# Reading a nanobody's interface with a hemerythrin-like protein

The starting design is a 121-residue nanobody modelled against a largely helical face of a hemerythrin-like domain-containing protein from Rhodospirillales.

Target: MPVLQWDDGLNVGVGFMDADHVVAAEQINGLADAADAAQRASLLAAFIDHCRHHFAREEGLMEKTGFFALGCHRGEHQRVLSELADVQAKLAAGESVDSYFRDDLPNWLMIHRNTMDAITAEFARSAGYTE

Starting nanobody: QLQLVETGGGLVKPGGSLRLSCVVSGFLYNVLFMAWVRQAPGKELEWVSSILQPFGHTYYEDSVKGRFTISTDNAKNTLYLQMSSLKPEDTAVYYCARFGEVEKNGYRLHWGQGTQVTVSS

Backbone model:
Amino acid sequence: MPVLQWDDGLNVGVGFMDADHVVAAEQINGLADAADAAQRASLLAAFIDHCRHHFAREEGLMEKTGFFALGCHRGEHQRVLSELADVQAKLAAGESVDSYFRDDLPNWLMIHRNTMDAITAEFARSAGYTE
Amino acid sequence: QLQLVETGGGLVKPGGSLRLSCVVSGFLYNVLFMAWVRQAPGKELEWVSSILQPFGHTYYEDSVKGRFTISTDNAKNTLYLQMSSLKPEDTAVYYCARFGEVEKNGYRLHWGQGTQVTVSS
Repeated sequence: MPVLQWDDGLNVGVGFMDADHVVAAEQINGLADAADAAQRASLLAAFIDHCRHHFAREEGLMEKTGFFALGCHRGEHQRVLSELADVQAKLAAGESVDSYFRDDLPNWLMIHRNTMDAITAEFARSAGYTE
Repeated sequence: QLQLVETGGGLVKPGGSLRLSCVVSGFLYNVLFMAWVRQAPGKELEWVSSILQPFGHTYYEDSVKGRFTISTDNAKNTLYLQMSSLKPEDTAVYYCARFGEVEKNGYRLHWGQGTQVTVSS
């Protein structure tokens, strides 16, 4: 079974965020089920690149709409990128990282979506953002 | 109908302490995000601190780190801000904000009416 089952009920109502979250969920499931360390390293690099792009777009939305908790949301983005870089180094060193991809990272996405992404989307709509 | 009521503001001398409370009442579902936000005279809203549930991760604006502590008492549906080493620049109206589920997949941001904190000699 996938570690994340994404459906329309998890959408936050901002098109690019919802699309990027579907991709992120698929990538996390692939990371959890990777066949070997080489495949996991390749998937992790792609996931990190996706996160950087996605976070930049969300932060741009927050700046454009004047989101009052931008600092909190950006801070969490920076924290998880640093964490992913640490895990990437551990994977390259041959350390076990299976529990991170099967438990920690999926849980992080769900909490981050439920908290910071949801409030960012709601605030943007209240400020007149329509995409 | 969900309501947030802030208390604990007042006049305090520099270096002093205050504890702000925000009592949440009404129909309560999952609480996902709670924050303190302040507005100094003539200034825009400034985020102060947040707590993300359920894991309790806390975040602080740089100028209040080490002086302010955000916490919750879920049994009382109350958010706190413990403020110490207060400075004149902390003078502001402090608002409580709550983001949470009010129906299945229906999330709403609610604000309190604010409590005045004045730090003055």

Numbering runs sequentially along each chain, without an antibody scheme. All structures and outcomes here are computed predictions, not measurements.

The binder's F33, in CDR1, lies against target F68, A69, M116 and I119. Binder V37, L109 and W111 also gather around F68, while framework W47 covers target A69, G71 and C72. CDR2 reaches target C72, E76, I111 and M116, and F99 in CDR3 meets target A118, I119 and E122. Each mutant is compared with the parent sequence, meaning the best design so far.

## P54I

Binder P54, in CDR2, rests on target I111. Does P54I bind better or worse than the parent sequence?

Worse; predicted binding drops. The mutant cannot be placed reliably on the target, so no contacts explain the loss.

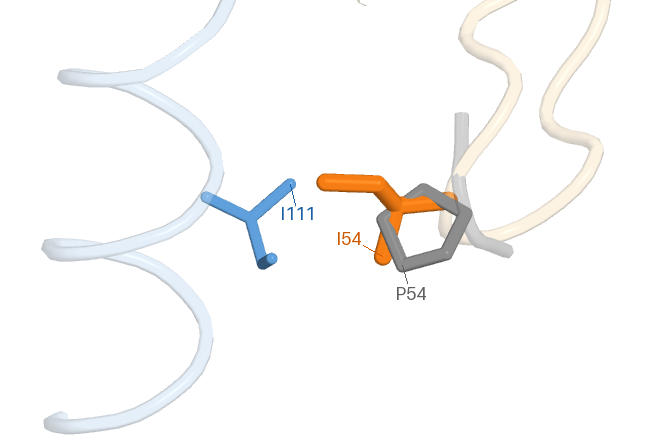
P54I beside target I111, with the old side chain gray, the new one orange and target residues blue. Each close-up shows one of several predicted models, with close polar atoms joined by dashes; the text counts only contacts that most of the models share.

## L52I

Binder L52, also in CDR2, touches target M116. Does L52I outperform the parent sequence?

It does in the prediction, and the change is carried forward. I52 reaches target C72, E76 and T115 as well as M116. Branching closer to the backbone probably fits this space between helices better.

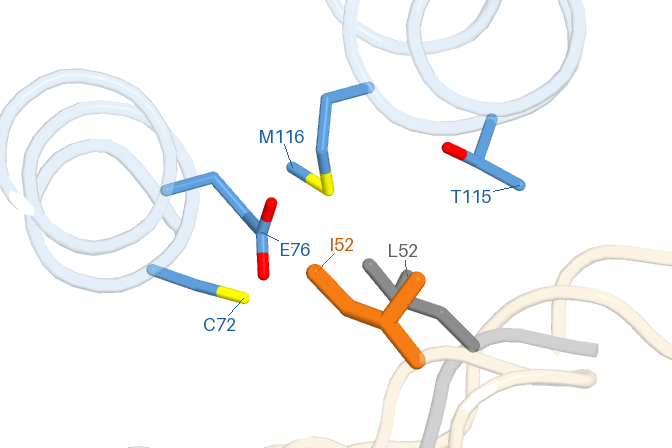
L52I with target C72, E76, T115 and M116.

## L32Y

In CDR1, binder L32 lies against target N114 and T115. If we introduce L32Y, does binding go down?

No, predicted binding goes up, and Y32 joins the parent sequence. Its partners are unchanged, though a broad ring with a hydroxyl may suit these polar residues better.

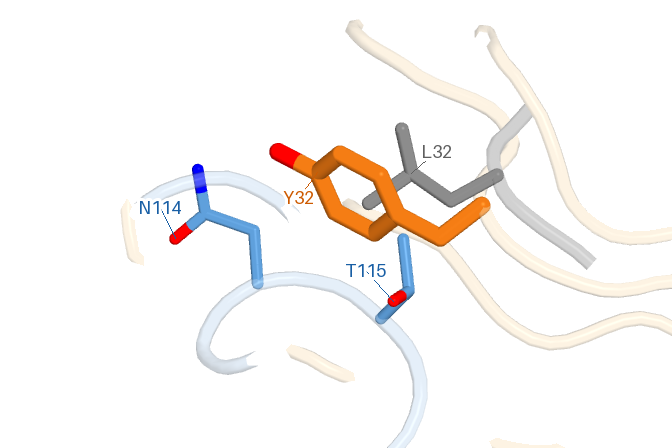
L32Y with target N114 and T115.

## Y59L

Binder Y59, in CDR2, contacts target C72, G75 and E76, and hydrogen-bonds to E76. Would you keep Y59L or drop it?

Drop it; predicted binding suffers badly. No dependable binding arrangement emerges, plausibly because leucine has neither the flat ring nor the hydroxyl.

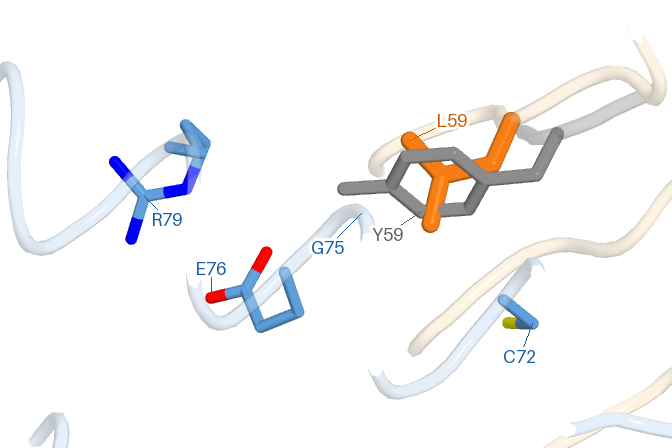
Y59L with target C72, G75, E76 and R79.

## S50M

The binder's small S50, in CDR2, sits against target C72. Does S50M leave binding intact?

No, it severely impairs modelled binding. The mutant's placement is uncertain, but methionine may simply need more room than this spot offers.

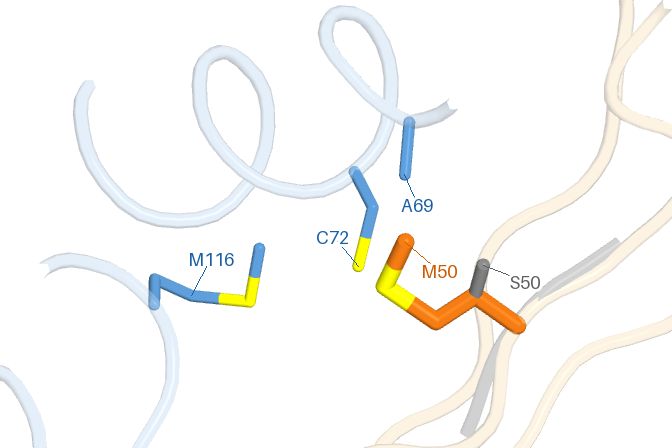
S50M laid onto the parent sequence's pose, with target A69, C72 and M116.

## I52N

Binder I52 spans target C72, E76, T115 and M116. Is I52N a better or worse binder than the parent sequence?

Far worse, by prediction, and it finds no convincing position on the target. Asparagine is similar in size but polar, which suggests that this site needs a hydrophobic side chain.

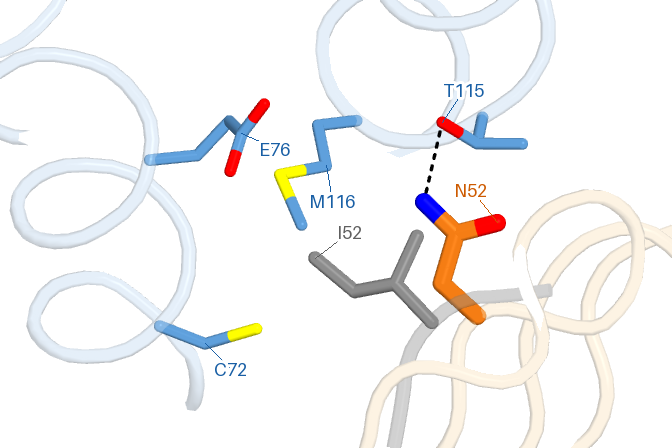
I52N with target C72, E76, T115 and M116.

## F33Y

Binder F33 now nestles among target F68, A69, C72, M116 and I119. Can we say that F33Y outperforms the parent sequence?

No, it is predicted to underperform by a wide margin. Y33 retains only I119. Binder I52 loses target C72 and E76, and binder Y32 loses target T115, although binder Y107 gains target N114. This greasy pocket probably cannot accommodate a hydroxyl.

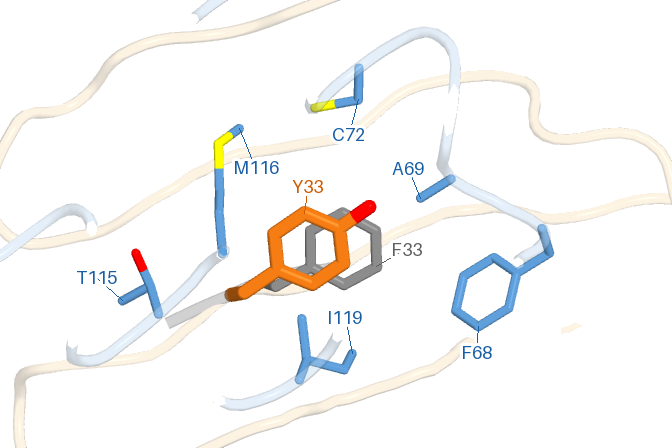
F33Y with target F68, A69, C72, T115, M116 and I119.

## S50L

Binder S50 has target C72 as its partner. Does binding fall with S50L?

Yes, predicted binding falls steeply, leaving no trustworthy model of the complex. Leucine and methionine both point to limited space, though losing serine's hydroxyl could also matter.

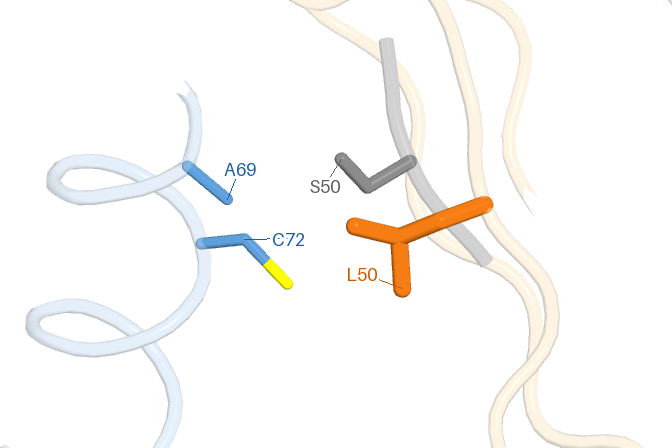
S50L with target A69 and C72.

## K104E

Binder K104, in CDR3, makes no lasting contact with the target. Should we keep K104E or drop it?

Keep it; predicted binding improves greatly, making this the parent sequence. E104 has no stable partner on the target either. Elsewhere, binder H57 gains a hydrogen bond to target R79, and binder Y107 settles against target N114 and hydrogen-bonds to it, while binder Y32 loses target T115. The charge reversal may act indirectly, perhaps by shifting CDR3, but the contacts do not show how.

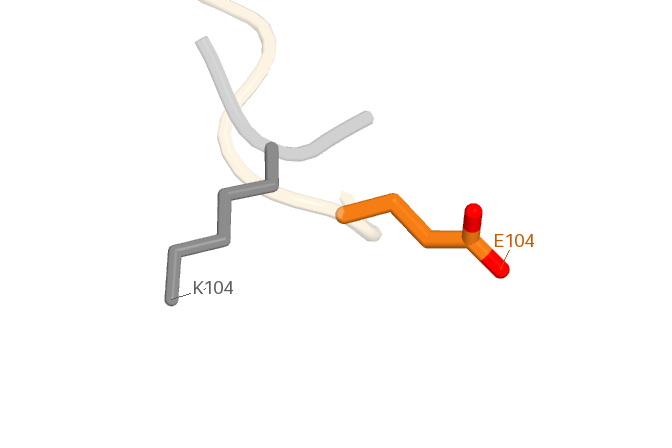
K104E, with no target residue close enough to be drawn.

## F99Y

Binder F99 leans on target A118 and I119. Does binding survive F99Y intact?

No, computed binding weakens. Y99 keeps both partners and binder Y32 regains target T115, but binder I52 loses T115 and binder Y107 lets go of target N114. The added hydroxyl may nudge the neighbouring loops out of place.

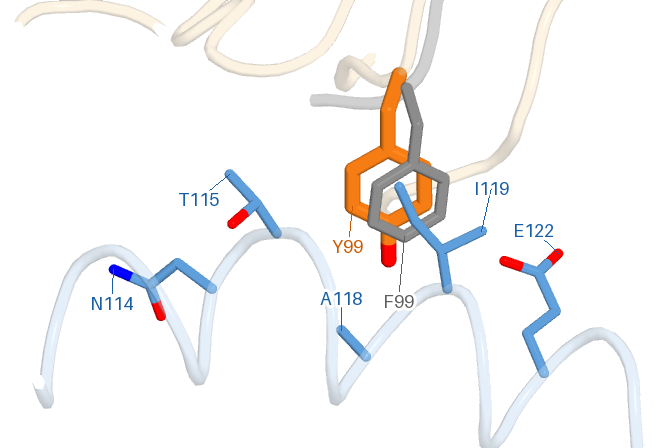
F99Y with target N114, T115, A118, I119 and E122.

## P54I on the L32Y/L52I/K104E background

Binder P54 still rests on target I111. With this parent sequence, does P54I bind better or worse?

Much worse, according to the prediction. I54 still touches I111, but binder F33 loses target F68 and A69, and binder I52 loses target C72. Proline's rigid backbone likely helps position the surrounding interface.

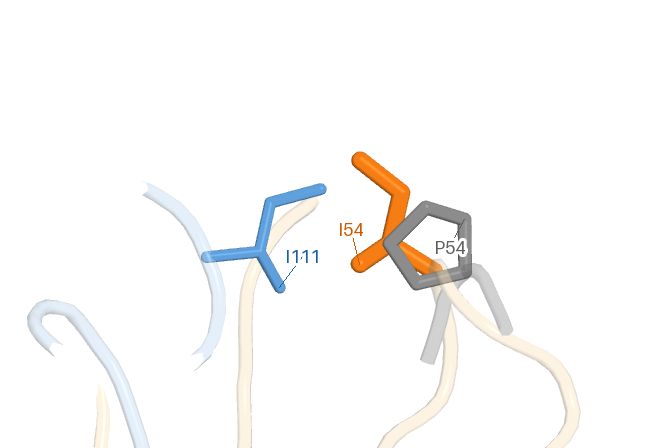
P54I with target I111.

## I52L

Binder I52 contacts target C72, E76, T115 and M116. Does I52L, which restores the starting residue, beat the parent sequence?

No, its predicted binding falls far short. L52 keeps T115 and M116 but trades C72 and E76 for target I111. Binder F33 loses target F68 and A69, and binder H57 no longer lies against E76, although binder Y59 gains M116. Since leucine and isoleucine are isomers, shape appears to matter alongside hydrophobicity.

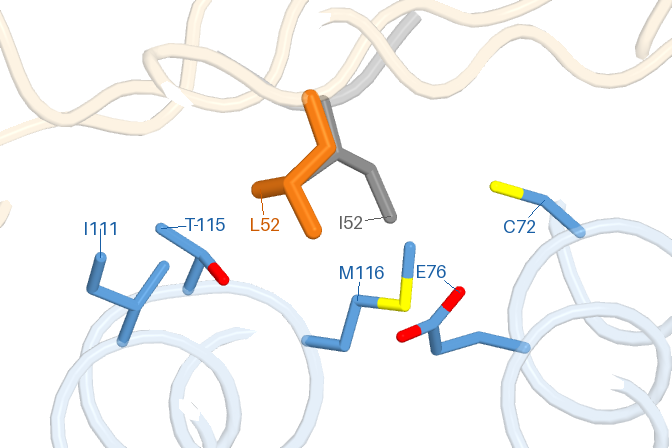
I52L with target C72, E76, I111, T115 and M116.

## Y59S

Binder Y59 lies across target C72, G75 and E76, with its hydrogen bond to E76. If we make Y59S, does binding drop?

Yes, modelled binding drops sharply. S59 only grazes C72. Binder I52 loses C72 and binder H57 loses its packing against E76, while binder F33 picks up target T115. A hydroxyl seems to be of little use without tyrosine's reach.

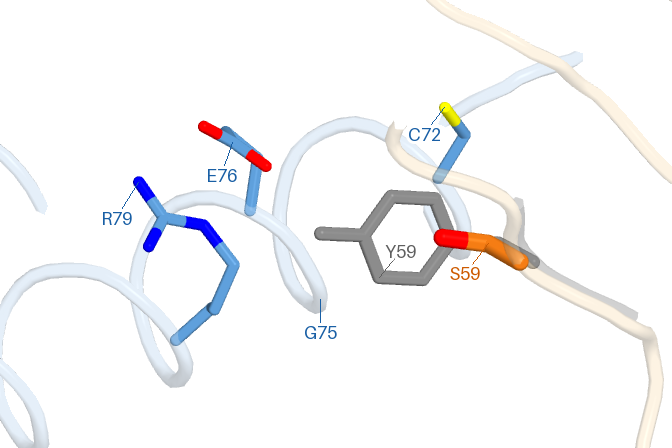
Y59S with target C72, G75, E76 and R79.

## R108E

Binder R108, in CDR3, has no persistent contact with the target. Is R108E one to keep or to drop?

Either way; predicted binding stays about the same, and the parent sequence retains R108. E108 does not engage the target consistently either. The gain from K104E therefore seems specific to its position rather than a general reward for negative charge.

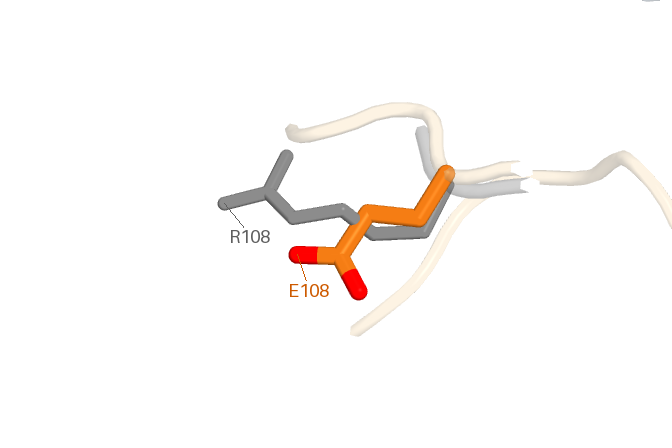
R108E, with no target residue near enough to be drawn.

## Y59L on the L32Y/L52I/K104E background

Binder Y59 still covers target C72, G75 and E76 and hydrogen-bonds to E76. Does Y59L preserve binding here?

No, predicted binding is badly impaired. L59 touches C72 and E76 but misses G75 and the hydrogen bond. Binder F33 loses target F68 and A69, and binder S50 loses C72. Together with Y59S, this suggests that neither bulk nor a hydroxyl alone replaces tyrosine.

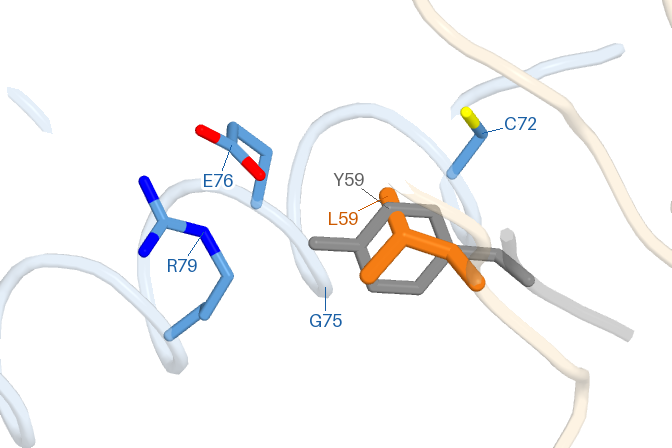
Y59L with target C72, G75, E76 and R79.

## P54R

Binder P54 meets the hydrophobic side chain of target I111. Does P54R do better than the parent sequence?

No, it is predicted to do far worse. R54 scarcely reaches I111, binder I52 loses target C72, and binder H57 stops resting on target E76. As with isoleucine, losing proline's constraint is a likely cause, and a charged side chain is also a poor partner for I111.

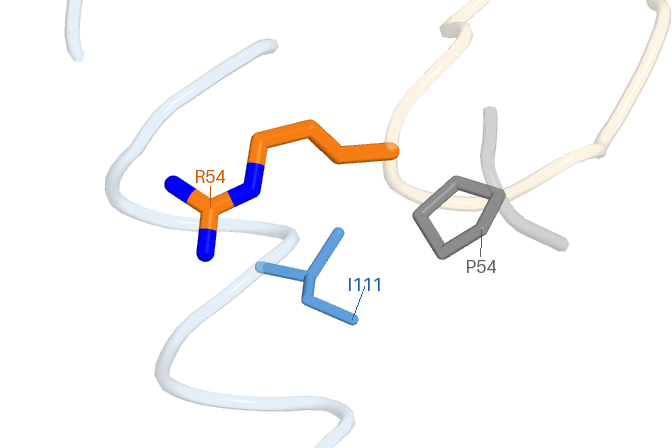
P54R with target I111.

## The resulting design and what the target wants

The best design is L32Y/L52I/K104E, predicted to bind far better than the start, with a confidently modelled interface.

Final nanobody: QLQLVETGGGLVKPGGSLRLSCVVSGFLYNVYFMAWVRQAPGKELEWVSSIIQPFGHTYYEDSVKGRFTISTDNAKNTLYLQMSSLKPEDTAVYYCARFGEVEENGYRLHWGQGTQVTVSS

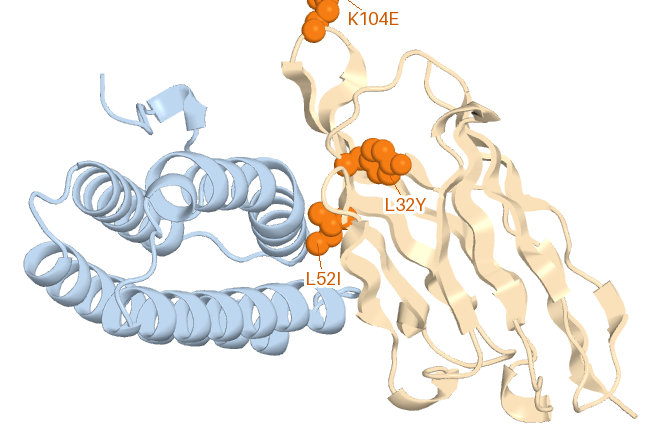
The whole final complex, with the target pale blue, the binder pale orange and the side chains changed by L32Y/L52I/K104E as orange spheres.

The predictions favor a closely fitted hydrophobic core: binder F33 among target F68, A69, C72, M116 and I119, a beta-branched isoleucine at binder position 52, and binder F99 against target A118 and I119. Binder V37, W47, F55, L109 and W111 add nonpolar contacts, though no mutant tests them.

Around that core, they favor a small serine at binder position 50, a rigid proline at 54, and tyrosines at 32 and 59. Hydrogen bonds join binder Y59 to target E76, binder H57 to target E76 and R79, and binder Y107 to target N114. Glutamate at binder position 104 appears to help indirectly.

In the binder, the predictions argue against adding hydroxyls to F33 or F99, placing bulky hydrophobic residues at 50, altering the shape or polarity of I52, and giving up P54 or Y59.